Mutational analysis of a minibinder against cystathionine beta-lyase

The target is bacterial cystathionine beta-lyase.

Target sequence: MTLRGIRTLALRMERHSSNALALAEWLEQQPQVEKVWFPWLASHPHHQLARRQMALPGGMISLVVKGDDGYAEQVIGRLRLFTLAESLGGVESLVSQPFSMTHASIPLEQRLANGITPQLIRLSVGIEDAQDLIADWQQALRA

Starting binder sequence: GETFEEVFNRLLPRARRIFREFGGSREAQRRIYAIFDDARESLPDADPDDLLWLLDLIFSILYQ

This is the structural model for those sequences.
Amino acid sequence: MTLRGIRTLALRMERHSSNALALAEWLEQQPQVEKVWFPWLASHPHHQLARRQMALPGGMISLVVKGDDGYAEQVIGRLRLFTLAESLGGVESLVSQPFSMTHASIPLEQRLANGITPQLIRLSVGIEDAQDLIADWQQALRA
Amino acid sequence: GETFEEVFNRLLPRARRIFREFGGSREAQRRIYAIFDDARESLPDADPDDLLWLLDLIFSILYQ
């Protein structure tokens, strides 16, 4: 790998990380959002462990939205910059709903006991413009 | 009993092995979520939110 290639990979990870932090902090303040998990959110009691384990937090966010069982699916369906996918990662923004996707075959009681509810949404935040990502979520949460 | 960090340190190598074999696939995610049962058994008094956070920390490390 050339020196230029190494610098490009680092810049992408920095962009994933800064975008995800900005989005996670914004999501935490939304009335429609119950809880956000992101390694570098100061609200987590173990965030210092995350800081010791990684130089950058990356782009993975989990969140629980409020509302009935259908609301998360409606929000996901309204997103324009996030593509629905079971495999997360890469430069584009991706979204999944574990309850109906990766864990659909797991018995309902087991999913609920493990906190995998219809309201749980997982994000792989890409390198798009941070304000565009936030605007996409703002419109998705409103209707 | 084990501390939160001791459980994390024990579970991360298992998750890395799964991710190496299955990548970011549906199967990898299912197998990594199953590690959650071990975390629950090892931390019986833990807040469920802490357990989900542990899982998300592991995924965040794996996807880098």
């Amino acid at each position: 790998m050339t020196l230029r290639g190494i610098r490009t990979l680092a810049l992408r990870m920095e962009r994933h990380s800064s975008n995800a932090l900005a989005l996670a902090e914004w999501l935490e303040q939304q009335p429609q959002v119950e809880k956000v998990w992101f390694p570098w959110l100061a609200s987590h009691p173990h965030h210092q462990l995350a800081r010791r384990q990684m130089a950058l937090p990356g782009g993975m966010i989990s969140l629980v939205v409020k509302g009935d069982d259908g609301y998360a699916e409606q929000v996901i369906g309204r997103l324009r910059l996030f593509t629905l996918a079971e495999s997360l990662g890469g430069v584009e923004s991706l979204v999944s709903q574990p309850f109906s996707m990766t864990h659909a075959s797991i018995p309902l009681e087991q999913r609920l006991a493990n906190g995998i509810t219809p309201q749980l949404i997982r994000l792989s935040v890409g390198i798009e413009d941070a304000q565009d990502l936030i605007a996409d979520w703002q419109q998705a949460l409103r209707a | 009993g084990e501390t939160f960090e001791e459980v994390f340190n024990r579970l991360l190598p298992r998750a890395r092995r799964i991710f190496r074999e299955f990548g970011g696939s549906r199967e990898a995610q299912r197998r990594i979520y199953a590690i959650f049962d071990d975390a629950r058994e090892s931390l019986p008094d833990a807040d469920p939110d802490d357990l989900l956070w542990l899982l998300d920390l592991i995924f965040s490390i794996l996807y880098q």

All structures and outcomes described here are computational predictions, and none has been tested experimentally.

Design 1 introduces G24T/Q29N/L57T/I61Q into the starting binder, the initial baseline. Binder G24 and Q29 hydrogen-bond to target S87 and E86, while L57 lies against target L49 and A50, and I61 against target Q53 and M54. The mutant is predicted to bind less avidly than the baseline. Both hydrogen bonds disappear and T57 moves toward target P39 and M54, losses that probably outweigh a new bond from Q61 to the target L56 backbone.

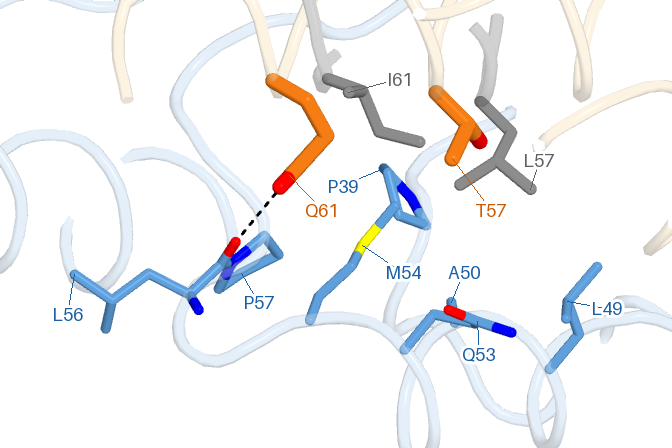
L57T and I61Q near target L49, M54 and L56, with old side chains gray, new ones orange and target residues blue. Here and below, any dashes link polar atoms that lie close in one sampled model; the text counts only contacts that most of the models share.

Design 2 makes P48S/L52I/Y63S in helix 3. P48 has no lasting contact, L52 touches target W37, and Y63 covers target M60, L88 and G89. This form is modelled to grip the target less tightly. I52 adds target G115, but S63 only grazes target M13. Lost aromatic packing may be responsible, although the mutations are not separated.

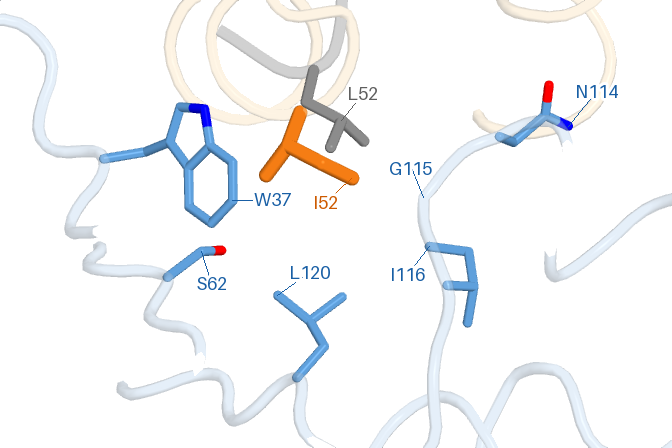
L52I near target W37 and G115.

Design 3 carries Q29E/F36T/L52Y/S60V, replacing residues that contact target E86 and T102, N114, W37, and P39, respectively. We would expect binding on par with the baseline's, so the baseline is kept. E29 forms a salt bridge with target R122 and Y52 hydrogen-bonds to target S62, while T36 nearly loses target N114. Gains and losses may cancel.

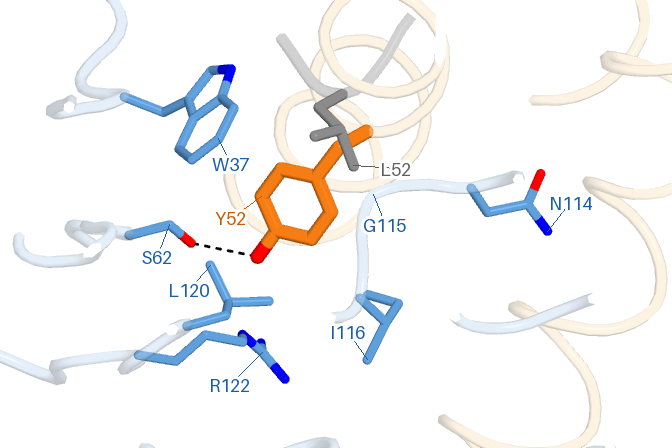
L52Y among target W37, S62 and L120.

Design 4 makes L52I/W53F/L57M/S60A along helix 3. L52 and W53 share target W37, with W53 also meeting target H44 and H46; L57 touches target L49 and A50, and S60 target P39. With these mutations, recognition is predicted to improve, and this design becomes the baseline. F53 adds target P39 and A50, I52 adds target G115, and M57 also reaches target P39, while A60 makes only light contact. Together they seem to fit this largely nonpolar surface better.

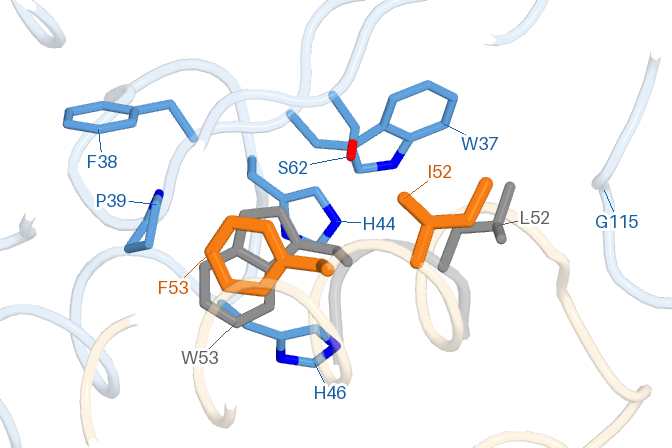
W53F and L52I near target W37, P39, H44 and H46.

Design 5 adds F22Y/F59Y/Y63S. F22 has no stable target partner, F59 touches target L88, and Y63 target L88 and G89. The mutant is predicted to bind more avidly and is carried forward as the baseline. Y59 reaches target R122, Y22 remains unengaged, S63 makes little contact, and binder G24 gains a backbone hydrogen bond with target L88. Tyrosine may suit a site flanked by leucine and arginine, though its effect is not isolated. The ring at binder position 63 appears dispensable in this setting.

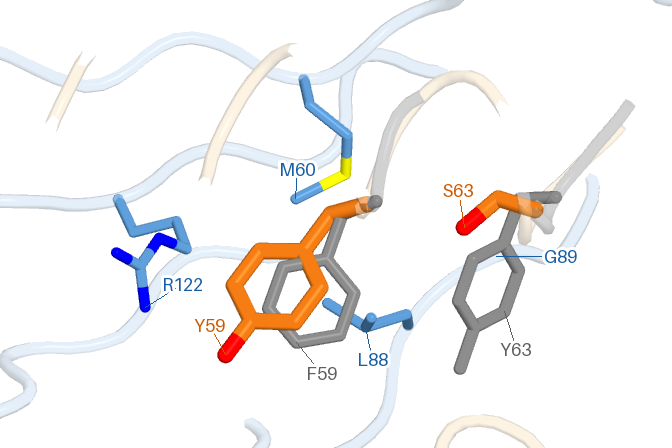
F59Y and Y63S near target M60, L88 and R122.

Design 6 is the single mutation F4E in helix 1, where phenylalanine rests on target H46 and L49. This form is modelled to grip far less tightly. E4 hydrogen-bonds to target H46 but leaves target L49, and binder D49 loses its bonds to target W37. A carboxylate is probably a poor substitute for a ring covering a leucine.

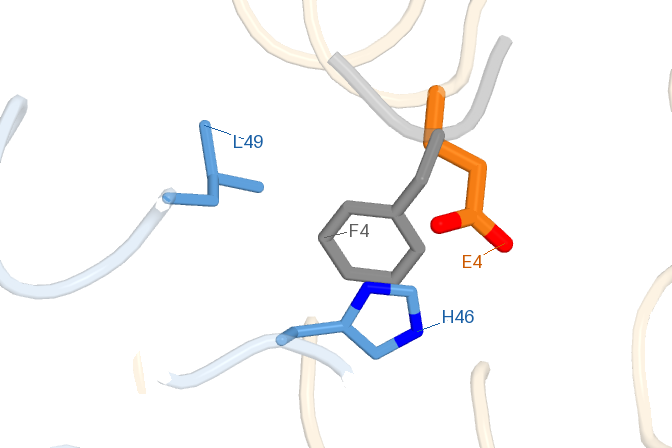
F4E beside target H46 and L49.

Design 7 combines D37T/F53T/Y59F. D37 hydrogen-bonds to target Q110 and N114, F53 sits among target W37, P39, H44, H46, H47 and A50, and Y59 meets target L88 and R122. We would expect much weaker binding than the baseline's. T53 retains only target H44, T37 loses its hydrogen bonds, and F59 leaves target R122. Underfilling the pocket around binder position 53 is a likely contributor.

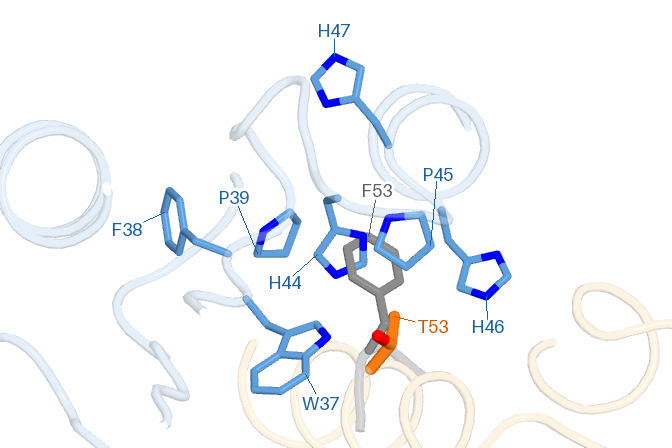
F53T among target W37, P39, H44 and H46.

Design 8 makes R26Y/D37N/P48N. R26 pairs with target E86 and touches target T102, D37 bonds to target Q110 and N114, and P48 touches target N114. Recognition is predicted to remain about the same, and the baseline stands. Y26 keeps only target T102 and N37 only target N114, while N48 bonds to the target A113 backbone. This bond may offset the losses, or the salt bridge may contribute little.

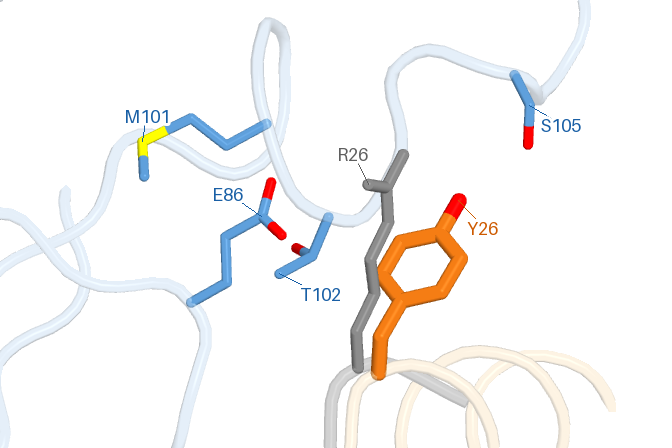
R26Y near target E86 and T102.

Design 9 carries F4L/Q29V/F53L/Y59N. F4 covers target H46 and L49, Q29 bonds to the target E86 backbone, F53 fills the pocket beside target W37, and Y59 touches target L88 and R122. The mutant is predicted to bind far less avidly. L4 keeps its partners, but V29 loses the hydrogen bond, L53 retains only target H44 and H46, and N59 leaves target R122. Removing three rings probably thins the packing.

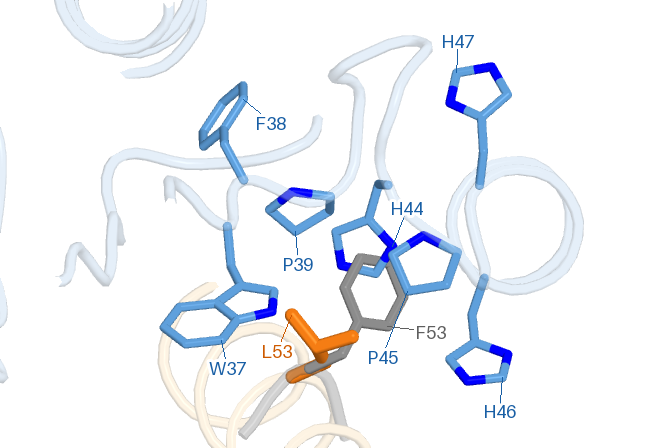
F53L among target W37, P39, H44 and H46.

Design 10 is G24A, in the loop after helix 1, where glycine makes a backbone hydrogen bond with target L88. This form is modelled to grip far less tightly. No reliable complex is obtained, so contacts cannot explain the result. The loop may favor a backbone conformation most accessible to glycine, although the threonine in design 1 still allowed a bound pose.

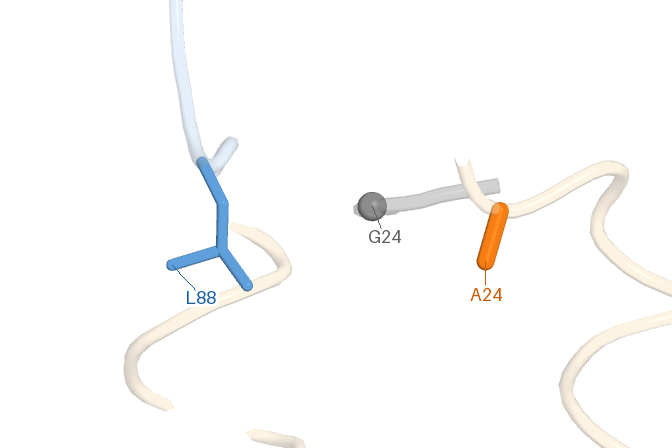
G24A overlaid on the baseline pose, beside target L88.

Design 11 combines G24N/Y33R/P48L/I61V. G24 bonds to target L88, Y33 lies against target H103, I106 and N114, and P48 and I61 touch target N114 and M54, respectively. We would expect much weaker binding than the baseline's. The binder cannot be placed with confidence. Given design 10, losing the glycine could suffice, leaving the other mutations unjudged.

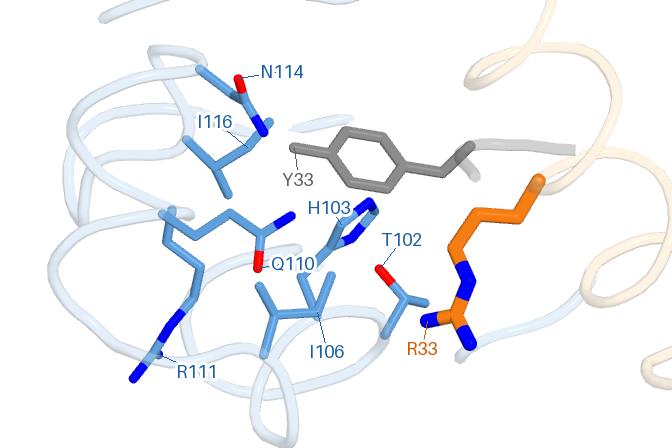
Y33R near target H103, I106 and N114.

Design 12 is Q64V at the binder's C terminus, where glutamine touches target M13 and hydrogen-bonds to the target L56 backbone. With this mutation, recognition is predicted to deteriorate sharply. V64 keeps the packing but loses the bond, and the distant link between binder G24 and target L88 also disappears. The glutamine amide may anchor the end of helix 3 and help seat the whole binder.

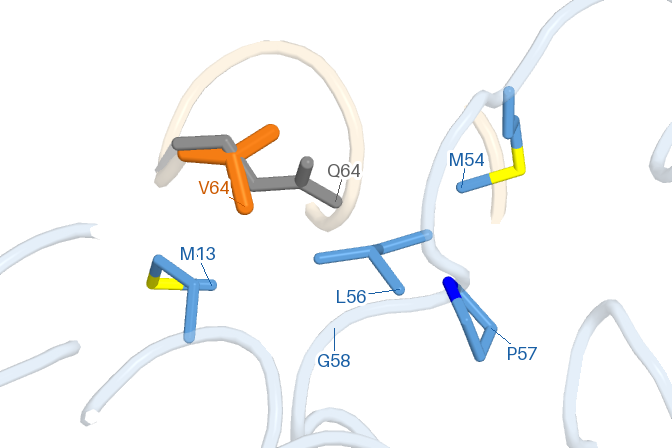
Q64V near target M13 and L56.

Design 13 makes R26K/R30S/D49F/F53T. R26 pairs with target E86, R30 grazes target T102, and F53 occupies its pocket. D49 forms a salt bridge with target K35 and hydrogen bonds with target W37 and H44. The mutant is predicted to bind far less avidly. The pose shifts, K26 and S30 are unengaged, F49 lies against target W37, V64 and L120, and T53 meets only target H44. The new packing apparently cannot make up for the lost polar network and pocket contacts.

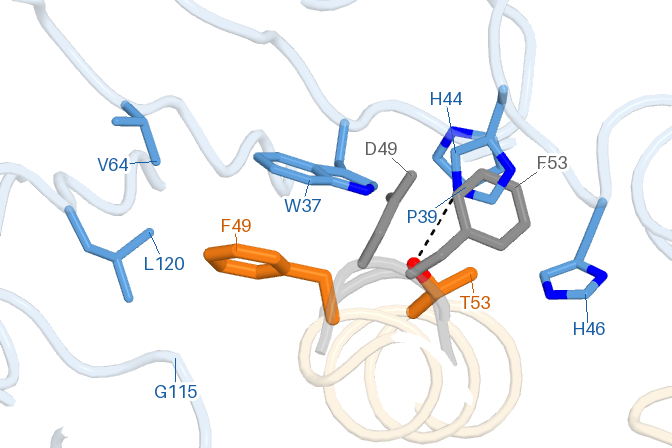
F53T and D49F near target W37, H44 and L120.

Design 14 carries F4K/F8Y/N9S/R30L. F4 and F8 share target L49 and also touch target H46 and Q53, respectively; N9 and R30 make only glancing contacts. This form is modelled to grip far less tightly. There is no dependable pose to interpret, but the result is consistent with design 6 in suggesting that charge is unwelcome at binder position 4.

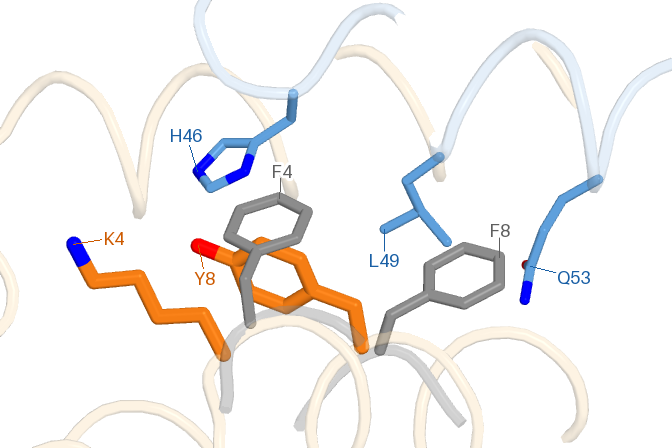
F8Y and F4K near target H46, L49 and Q53.

Design 15 is D56T, midway along helix 3, where aspartate hydrogen-bonds to target S62 and forms a salt bridge with target R122. We would expect stronger binding than the baseline's, and this design replaces it. T56 keeps a bond to target S62 and packs against target M60 and I61, while binder Q29 now bonds to target R122. Threonine's hydroxyl and methyl probably suit this mixed polar and nonpolar site better than a charge does.

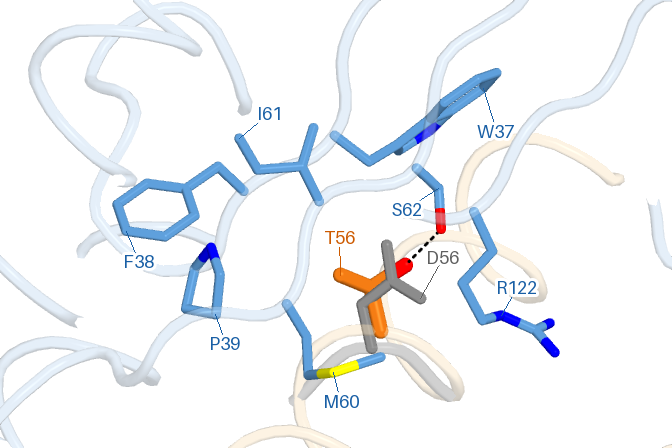
D56T among target M60, I61, S62 and R122.

Design 16 is S42D, at a helix 2 position with no persistent target contact. Recognition is predicted to continue essentially unaltered, and the mutation is not retained. D42 is likewise unengaged, presumably because it lies outside the interface.

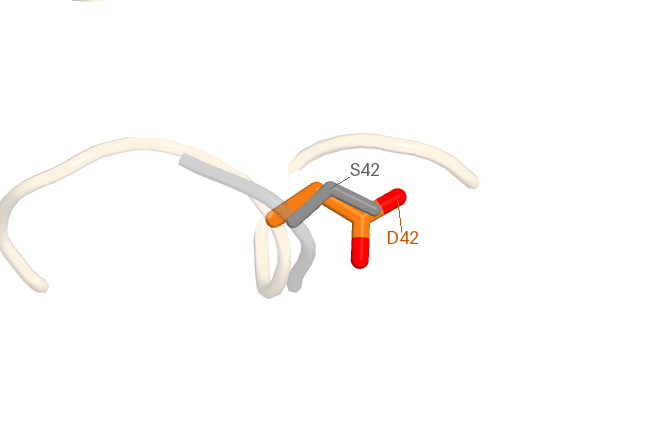
S42D, with no target residue close enough to be drawn.

Design 17 is F53Q, replacing the ring that contacts target W37, P39, H44 and H46. The mutant is predicted to bind far less avidly. The glutamine keeps all these partners except P39, but binder D49 loses hydrogen bonds to target W37 and H44. Together with the threonine and leucine variants, this suggests that the pocket favors an aromatic ring, with neither reach nor hydrophobicity alone being enough.

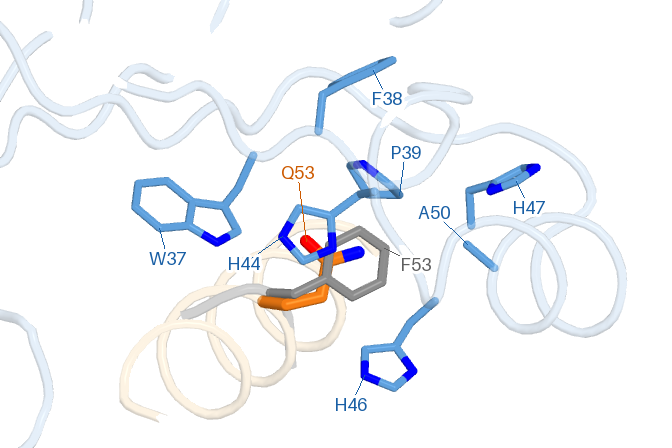
F53Q among target W37, P39, H44 and H46.

Design 18 combines Y33F/L51F/Y59W/I61A. Y33 hydrogen-bonds to target N114, which L51 also touches; Y59 meets target M60, L88 and R122, and I61 target M54. This form is modelled to grip less tightly. F33 and F51 keep their packing, but F33 lacks the hydrogen bond, W59 leaves target R122, and A61 scarcely reaches target M54. These losses probably accumulate.

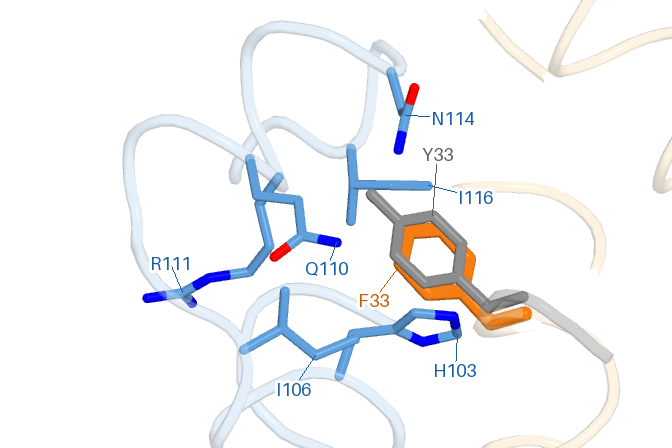
Y33F near target H103, I106 and N114.

Design 19 makes I35V/S42D/P48S. I35 and S42 have no regular target contact, and P48 brushes target A113, N114 and G115. We would expect binding on par with the baseline's, so the baseline is kept. S48 rests on target N114 while V35 and D42 remain unengaged, suggesting that all three positions are peripheral.

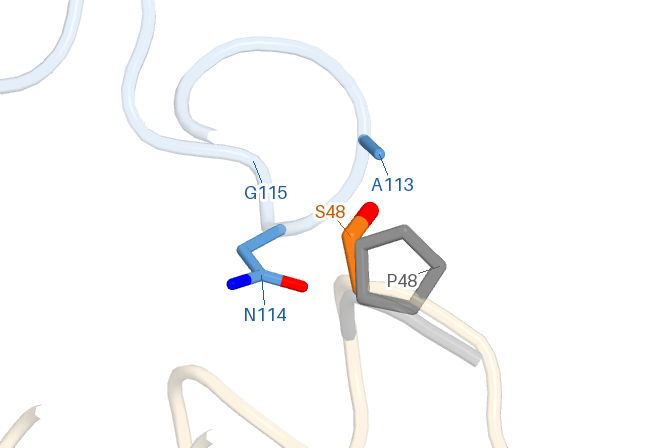
P48S beside target A113, N114 and G115.

The best binder overall is design 15, which carries F22Y/L52I/W53F/D56T/L57M/F59Y/S60A/Y63S. It is predicted to bind far better than the starting binder, and its interface is modelled with confidence.

Final binder sequence: GETFEEVFNRLLPRARRIFREYGGSREAQRRIYAIFDDARESLPDADPDDLIFLLTMIYAILSQ

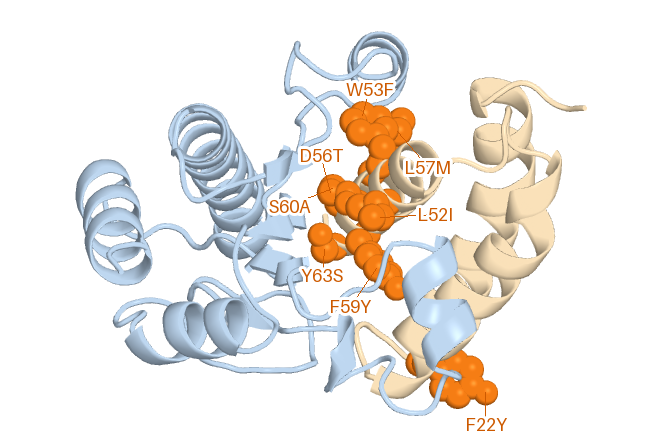
The final complex, with the target pale blue, the binder pale orange and side chains that differ from the start as orange spheres.

The predictions favor an interface built around binder helix 3, with phenylalanine at position 53 among target W37, P39, H44 and H46, and threonine at 56 against target M60, I61 and S62. Single mutations also support phenylalanine at binder position 4 over target H46 and L49, glycine at 24 for the backbone bond to target L88, and glutamine at 64 for the bond to target L56.

Evidence from combined mutations is less direct. It favors nonpolar I52, M57, A60 and I61 on the binder, Y59 between target L88 and R122, D49 bonded to target K35, W37 and H44, and Y33 bonded to target N114. Binder positions 35, 42 and 48 appear to tolerate the modest changes tried. The changes to avoid are a charge at binder position 4, a side chain at 24, a nonaromatic residue at 53 and loss of the hydrogen-bonding amide at 64.